# Fitting a helical minibinder to a bacterial nucleotidyltransferase

Our target is a putative nucleotidyltransferase from bacteria. Its site is a largely helical surface, where exposed hydrophobic side chains lie among acidic ones.

Here is the target: MNKSVEQAARVFLQRVRERYDLSDAWLFGSQARQAATVDSDADIAVLLRGAQRARGARADAAVDMAGIAFDVMLETGVLIDPLPLWEDEWAHPEHFENPALIANIHRDGMRL

And here is our starting binder, 68 residues long: MSSKQKIEKRKRLYKKSLERVKELFKLMEKEAGDNDPELRQRQKNKIEDFEAKVDEFEEIIKEEEKKQ

Structure prediction before any mutation:
């Protein structure tokens, strides 16, 4: 994993933990497969404790994390693409809209 | 990487981030509908916070372009 991506991910997750009950995080996509180009963003699955409950919770989390990622991009030059997930979706991918994506992260992802 | 190349990369990353956030705002609107005013207000606050970040970025790029 690239040092600048590692640093950006650390800063990003530290700030997410200030607002969300984070249980785990995984780098996936081209950065995890070592197929990144100069413009590749860092795909990060952010696992939140529990199950998704309130209407709009995923969109709220996605926007909050996108705002944090924007700040991190200004500071580090690395753009993070966050994917909020809940632990039940991680354990039971059929509960997520795109189960194959979660299966790919299990297969190819790098735990952060 | 030259100064011009660094500025162009930051502009590309900005454009990607802005488009992604615009799509998220559309999703929030769709999920809220017209019948949840507390969710609507929370969404409005998040939009305003992000717009402030856009303003800050534009000032940074404007200053860096003056150095060219």
């Amino acid at each position: 994993m690239n040092k600048s991506v590692e640093q950006a991910a650390r800063v990003f997750l530290q700030r997410v933990r200030e607002r969300y009950d984070l249980s785990d995080a995984w780098l996936f996509g081209s950065q995890a497969r070592q197929a990144a180009t100069v413009d590749s963003d860092a795909d990060i699955a952010v696992l939140l404790r529990g199950a998704q409950r309130a209407r709009g919770a995923r969109a709220d989390a996605a926007v909050d994390m996108a705002g944090i990622a924007f700040d991190v991009m200004l500071e580090t030059g690395v753009l993070i693409d966050p994917l909020p997930l809940w632990e039940d979706e991680w354990a039971h991918p059929e509960h997520f809209e795109n189960p194959a994506l979660i299966a790919n992260i299990h297969r190819d992802g790098m735990r952060l | 990487m030259s100064s011009k190349q660094k500025i162009e990369k930051r502009k590309r990353l900005y454009k990607k981030s802005l488009e992604r956030v615009k799509e998220l705002f559309k999703l929030m609107e769709k999920e809220a509908g017209d019948n949840d005013p507390e969710l609507r207000q929370r969404q409005k606050n998040k939009i305003e916070d992000f717009e402030a970040k856009v303003d800050e970025f534009e000032e940074i790029i404007k200053e860096e372009e003056k150095k060219q």

The target's V63, F70, M73, L74 and L79 offer nonpolar surface, and its D39, D41, D60, D64, D71 and D81 offer negative charge. The binder meets them with two helices.

All structures and outcomes are computed rather than measured, with each binding change reflecting how a model rates the predicted interface. We compare each variant with the parent sequence, the best design so far, and keep its substitutions only if it does better. Residues are the binder's unless I assign them to the target.

## 1. A32V and L39M

We begin with A32V and L39M, and predicted affinity is lower. On helix 1, valine only grazes the target, as alanine does. On helix 2, methionine settles against target D60, but elsewhere M28 loses target V63. That lost hydrophobic contact may outweigh the gain, though we cannot separate the substitutions.

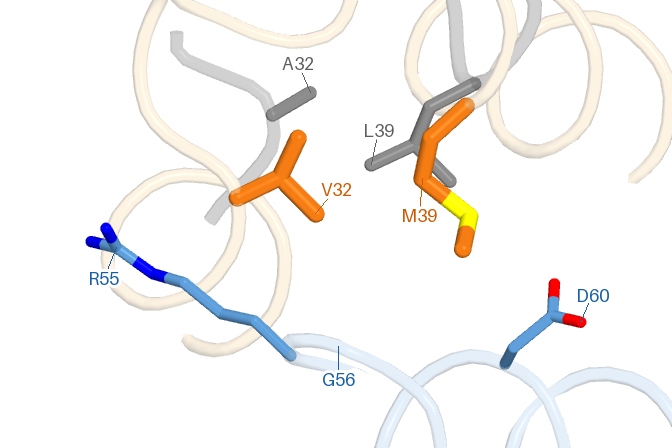
L39M and A32V, with old side chains in gray, new ones in orange, and target R55, G56 and D60 in blue. The close-ups each come from a single predicted structure, whose polar contacts are dashed; a bond that most other predictions lack is treated as absent in the text.

## 2. A32V and R42Y

Pairing A32V with R42Y is expected to reduce affinity. On helix 2, R42 forms a salt bridge with target D60; tyrosine keeps a hydrogen bond there but gives up the charge. Neutralizing a residue beside an aspartate may be the cost, and several packing contacts disappear elsewhere. V32 remains peripheral.

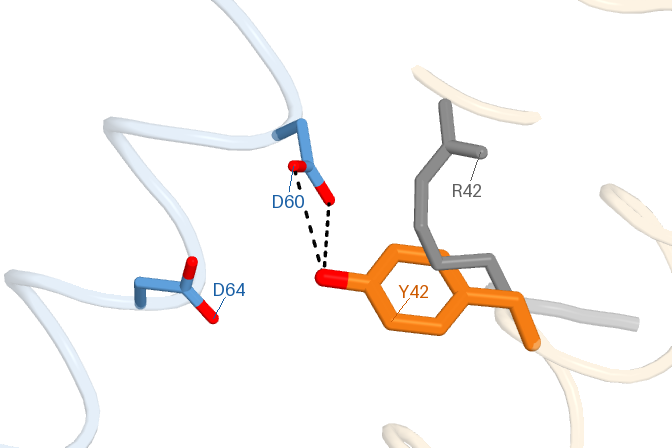
R42Y beside target D60 and D64.

## 3. S17N, M28A and L39M

Together, S17N, M28A and L39M are expected to hurt. On helix 1, position 17 keeps target L79 but loses target F70, while M39 rests against target R55 and G56. Both position 28 and L24 lose target V63, so thinner cover over that valine is a possible explanation.

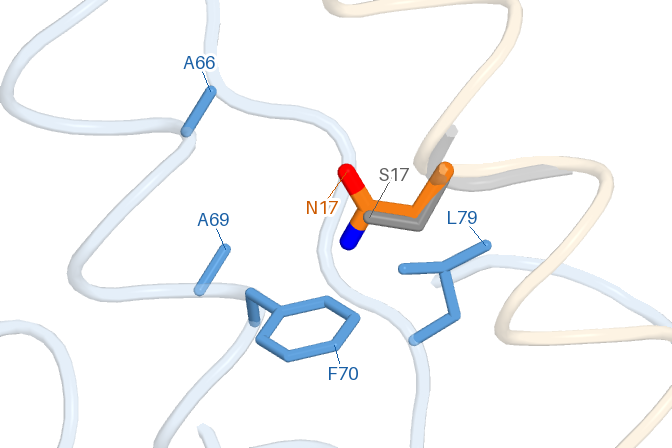
S17N among target A66, A69, F70 and L79.

## 4. F25L, E31D and K53F

The combination of F25L, E31D and K53F is predicted to be severely damaging. In the parent sequence, F25 touches target V63, E31 makes a backbone hydrogen bond with target R55, and K53 on helix 2 pairs with target D71. The variant cannot be placed reliably, so we have no new contacts to explain the result.

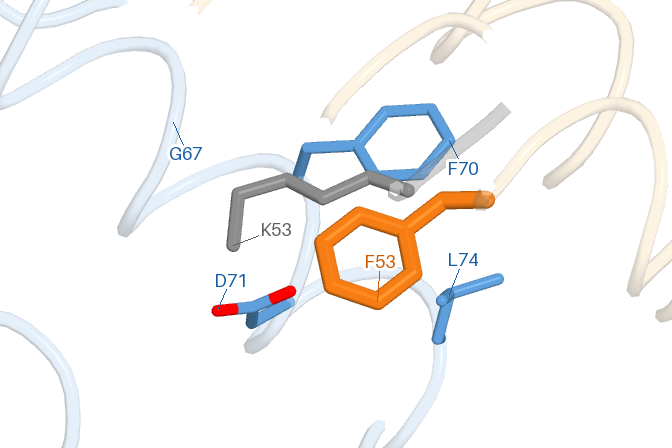
K53F, with the variant laid onto the parent's pose, near target G67, F70, D71 and L74.

## 5. A32L, L39V and K46H

With A32L, L39V and K46H, predicted affinity is lower. Neither L32 nor V39 holds a lasting contact. On helix 2, histidine still touches target V63 but loses lysine's salt bridge to target D64. Shorter and mostly uncharged, it is probably a poorer partner for this acidic patch.

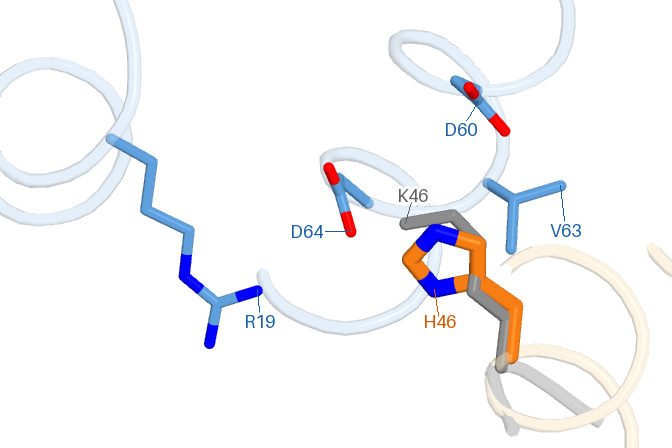
K46H with target R19, D60, V63 and D64.

## 6. F25E and K53R

Next come F25E and K53R, which are expected to enhance affinity greatly. Position 25 lets go of target V63, while arginine preserves lysine's contact with target F70 and salt bridge to target D71. The gains lie along helix 1: L27 reaches target R58, K30 pairs with target E97, and E31 meets target G56. Perhaps the helix seats differently, but neither substitution can take sole credit. Both enter the parent sequence.

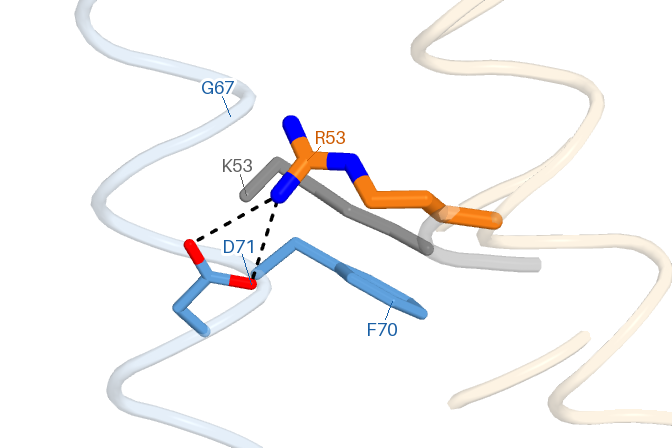
K53R beside target G67, F70 and D71.

## 7. L24R and F57E

Introducing L24R and F57E is predicted to impair binding sharply. On helix 1, arginine retains leucine's contacts with target A62 and V63, adding a hydrogen bond to that alanine's backbone. On helix 2, glutamate stays against target F70 and L74 but loses target M73. Both put charge on nonpolar surface, where shedding water is likely to be costly.

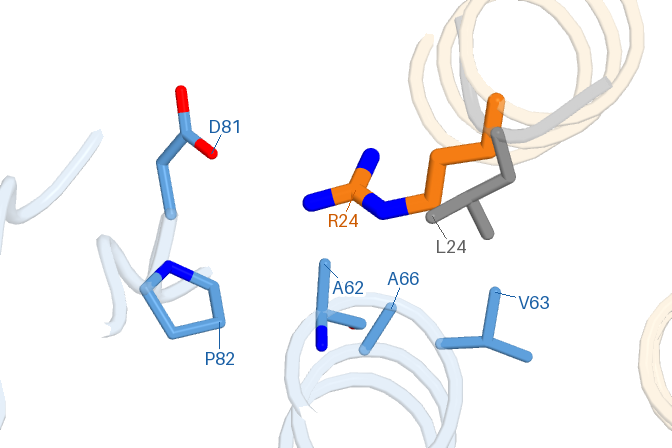
L24R among target A62, V63, A66, D81 and P82.

## 8. Q43W and K46N

Two helix 2 substitutions, Q43W and K46N, are expected to reduce affinity. Tryptophan keeps a hydrogen bond to target D60 but trades glutamine's bond to the target G56 backbone for packing. Asparagine loses the salt bridges to target D60 and D64. As with histidine, the missing charge at 46 is a reasonable suspect.

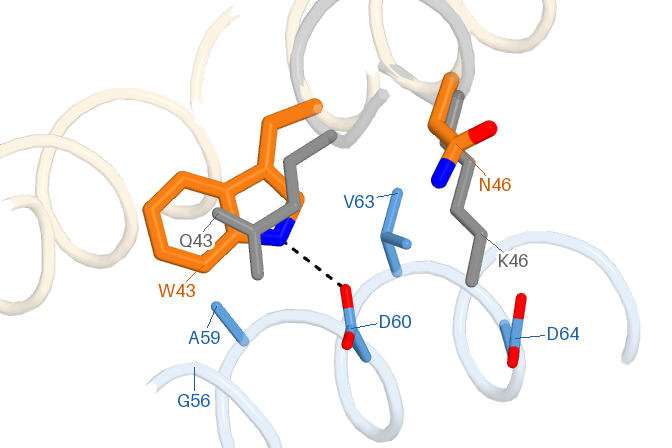
Q43W and K46N facing target G56, A59, D60, V63 and D64.

## 9. L24Y, R53M and F57M

For L24Y, R53M and F57M, predicted affinity is much lower. Tyrosine adds contact with target A66 and a hydrogen bond to the target A62 backbone. Both methionines touch target F70, but position 53 loses target D71, and position 57 loses target M73 and L74. As in variant 7, an extra hydrogen bond apparently cannot compensate for disturbed hydrophobic packing.

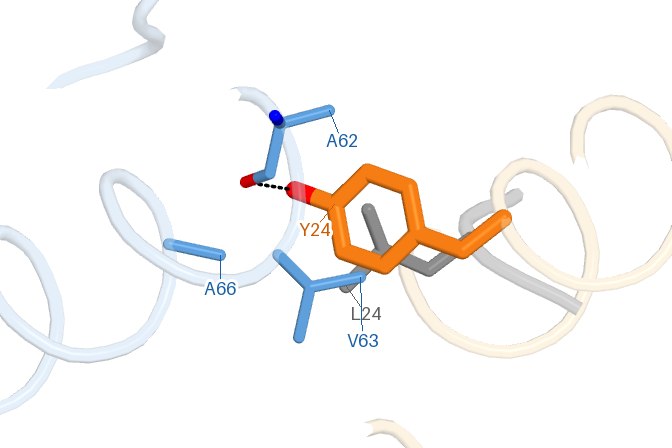
L24Y against target A62, V63 and A66.

## 10. D34W and Q43K

D34W with Q43K is predicted to be damaging. Loop position 34 makes no stable contact before or after. K43 keeps the bond to the target G56 backbone and forms a salt bridge with target D60, but R42 loses its own bridge there, and L39 leaves target R55. The new charge may simply compete for an occupied partner.

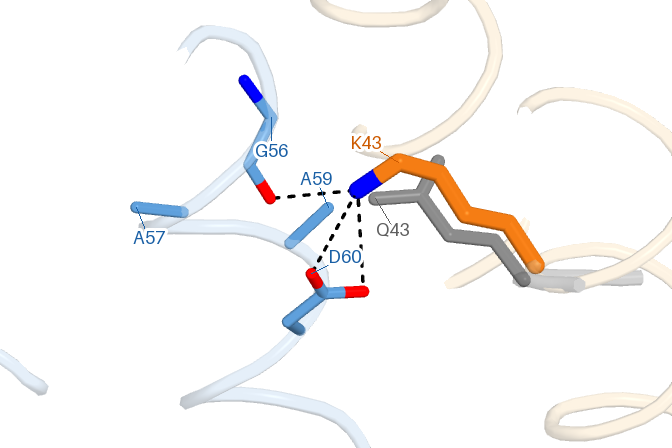
Q43K near target G56, A57, A59 and D60.

## 11. S17N, R20K and A32V

Together, S17N, R20K and A32V are expected to help. N17 touches target F70, as serine does. On the same helix, K20 retains arginine's contact with target A66 and salt bridge to target D81. V32 brushes target R55 and G56, and neighboring E31 gains a salt bridge to target R58, which may contribute.

Notice that S17N and A32V also appear in variants that fare worse, so context may matter, or R20K may supply the benefit. All three join the parent sequence.

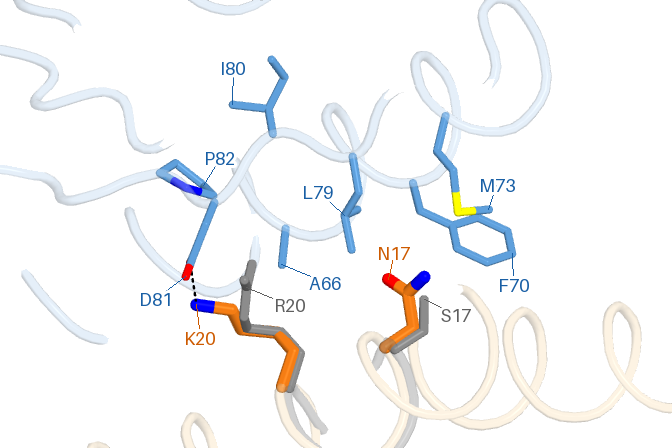
R20K and S17N with target A66, F70, M73, L79 and D81.

## 12. K16R, L39M and R53G

The set K16R, L39M and R53G is predicted to be tolerated, with no clear change, so the parent sequence stays. On helix 1, R16 keeps the salt bridge to target D41 but loses the hydrogen bond to the target D39 backbone. M39 only skims the surface. Glycine removes the bridge to target D71, suggesting that this pair is dispensable, unless the other substitutions compensate.

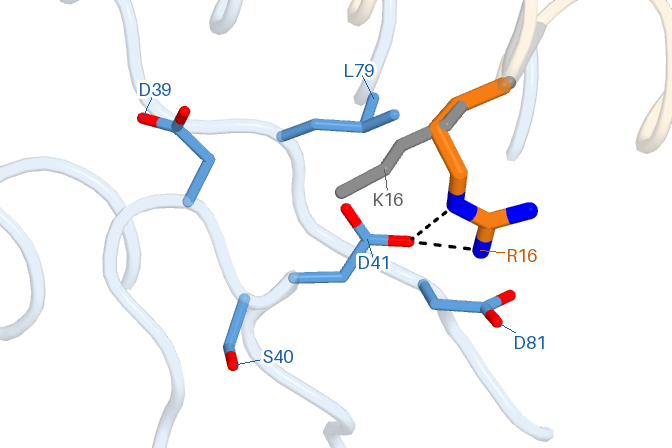
K16R beside target D39, S40, D41, L79 and D81.

## 13. L27F, D36W and R53I

L27F, D36W and R53I are predicted to impair binding. Phenylalanine keeps target A59 but exchanges target R58 for target A62, and the loop tryptophan leans on target R55. Isoleucine loses the bridge to target D71, but so does glycine in the tolerated variant. Added bulk or altered shape therefore seems a likelier cause.

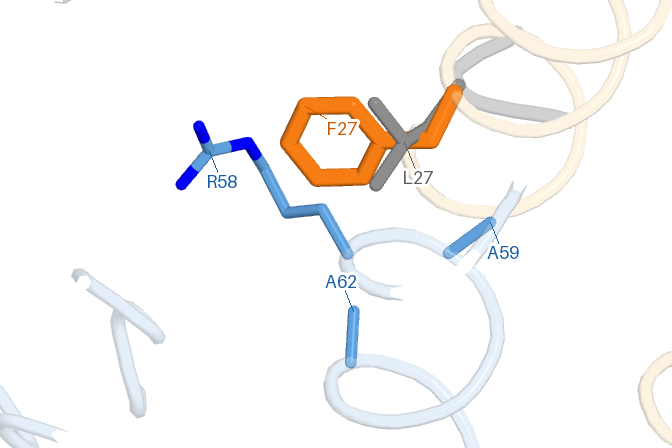
L27F against target R58, A59 and A62.

## 14. K30G and F57L

With K30G and F57L, predicted affinity is lower. Glycine gives up the salt bridge to target E97 and may loosen helix 1; next door, E31 loses its bridge to target R58. Leucine still covers target F70 and L74 but no longer reaches target M73. Either substitution could be responsible.

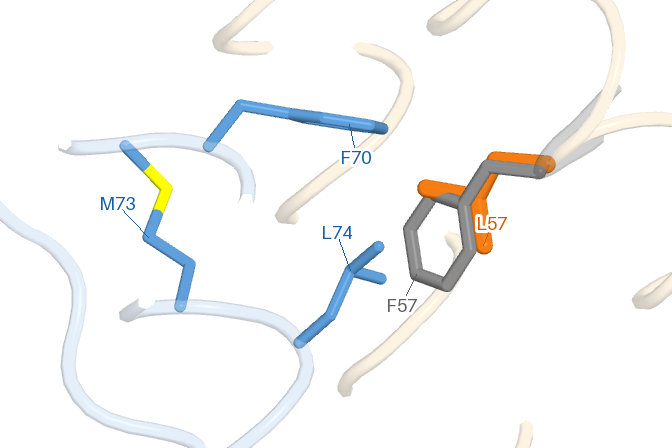
F57L facing target F70, M73 and L74.

## 15. K20Y, L27W and F57V

Combining K20Y, L27W and F57V is expected to hurt badly. Tyrosine swaps the salt bridge with target D81 for a hydrogen bond to the target P82 backbone. Tryptophan spreads onto target A62, L83 and P84, while valine loses target M73 and L74. The wider footprint apparently cannot replace the lost charge pair and aromatic packing.

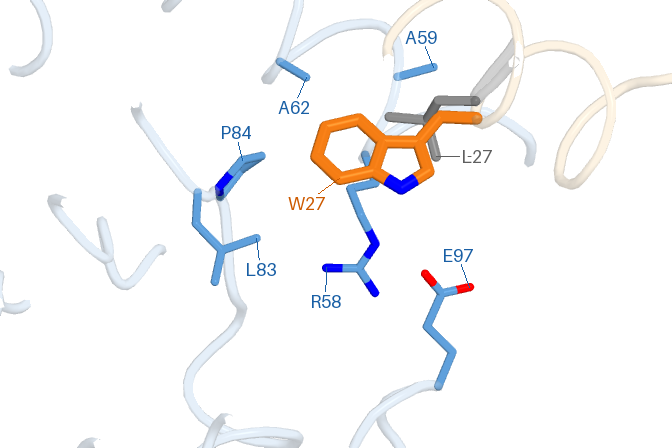
L27W among target R58, A59, A62, L83, P84 and E97.

## 16. R12K and D36S

R12K and D36S leave predicted affinity about the same, and neither is kept. On helix 1, lysine preserves arginine's salt bridge to target D39, suggesting that either positive side chain serves. In the loop, serine loses only a glancing contact with target R55.

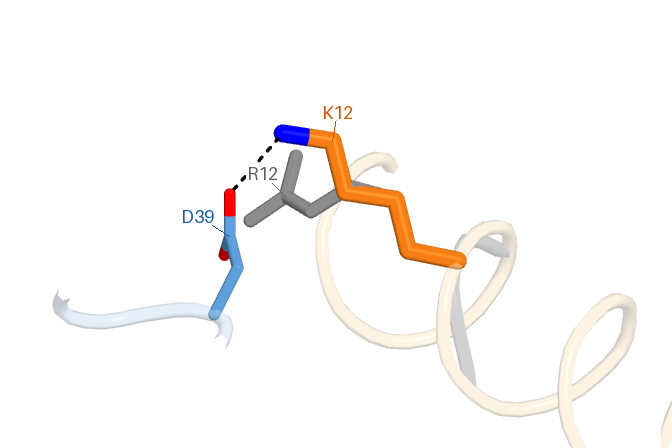
R12K beside target D39.

## What this target wants

The best design is variant 11, carrying S17N, R20K, F25E, A32V and K53R. Its interface is confidently modelled, and its predicted affinity is much higher than the starting binder's.

Here is its sequence: MSSKQKIEKRKRLYKKNLEKVKELEKLMEKEVGDNDPELRQRQKNKIEDFEARVDEFEEIIKEEEKKQ

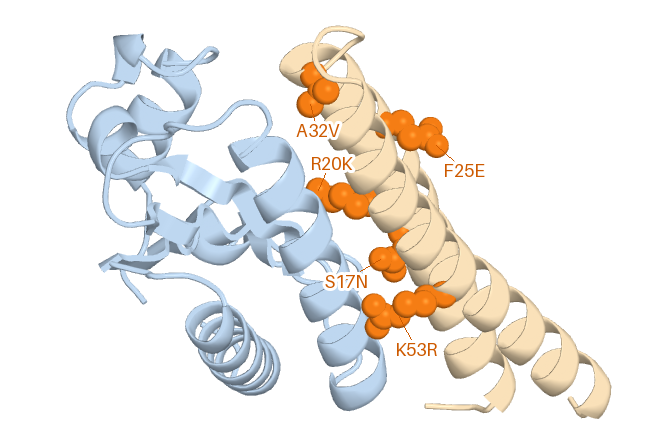
The whole final complex, with the target pale blue, the binder pale orange, and side chains that differ from the start as orange spheres.

Every variant changes several residues, so our lessons about single positions are inferences. First, the predictions favor hydrophobic side chains along the interface: L13 on target M73 and L79, L24 on target A62 and V63, L27 on target R58 and A59, and F50 and F57 around target F70. Every variant replacing L24, L27 or F57 fares worse.

Second, they favor positive charges facing the target's acids: position 12 with target D39, 16 with target D41, 20 with target D81, 30 with target E97, and 46 with target D60 and D64. Lysine and arginine both appear workable at 12, 16 and 20. Glutamine suits 43, beside the target's backbone. Glutamate at 25 and arginine at 53 are favored together, although the salt bridge from 53 appears negotiable.

Finally, the predictions argue against charge at 24 or 57, smaller side chains at 57, bulky aromatics at 24 or 27, and neutral replacements at 46. They favor preserving the existing packing and charge pairs over trading them for extra contacts.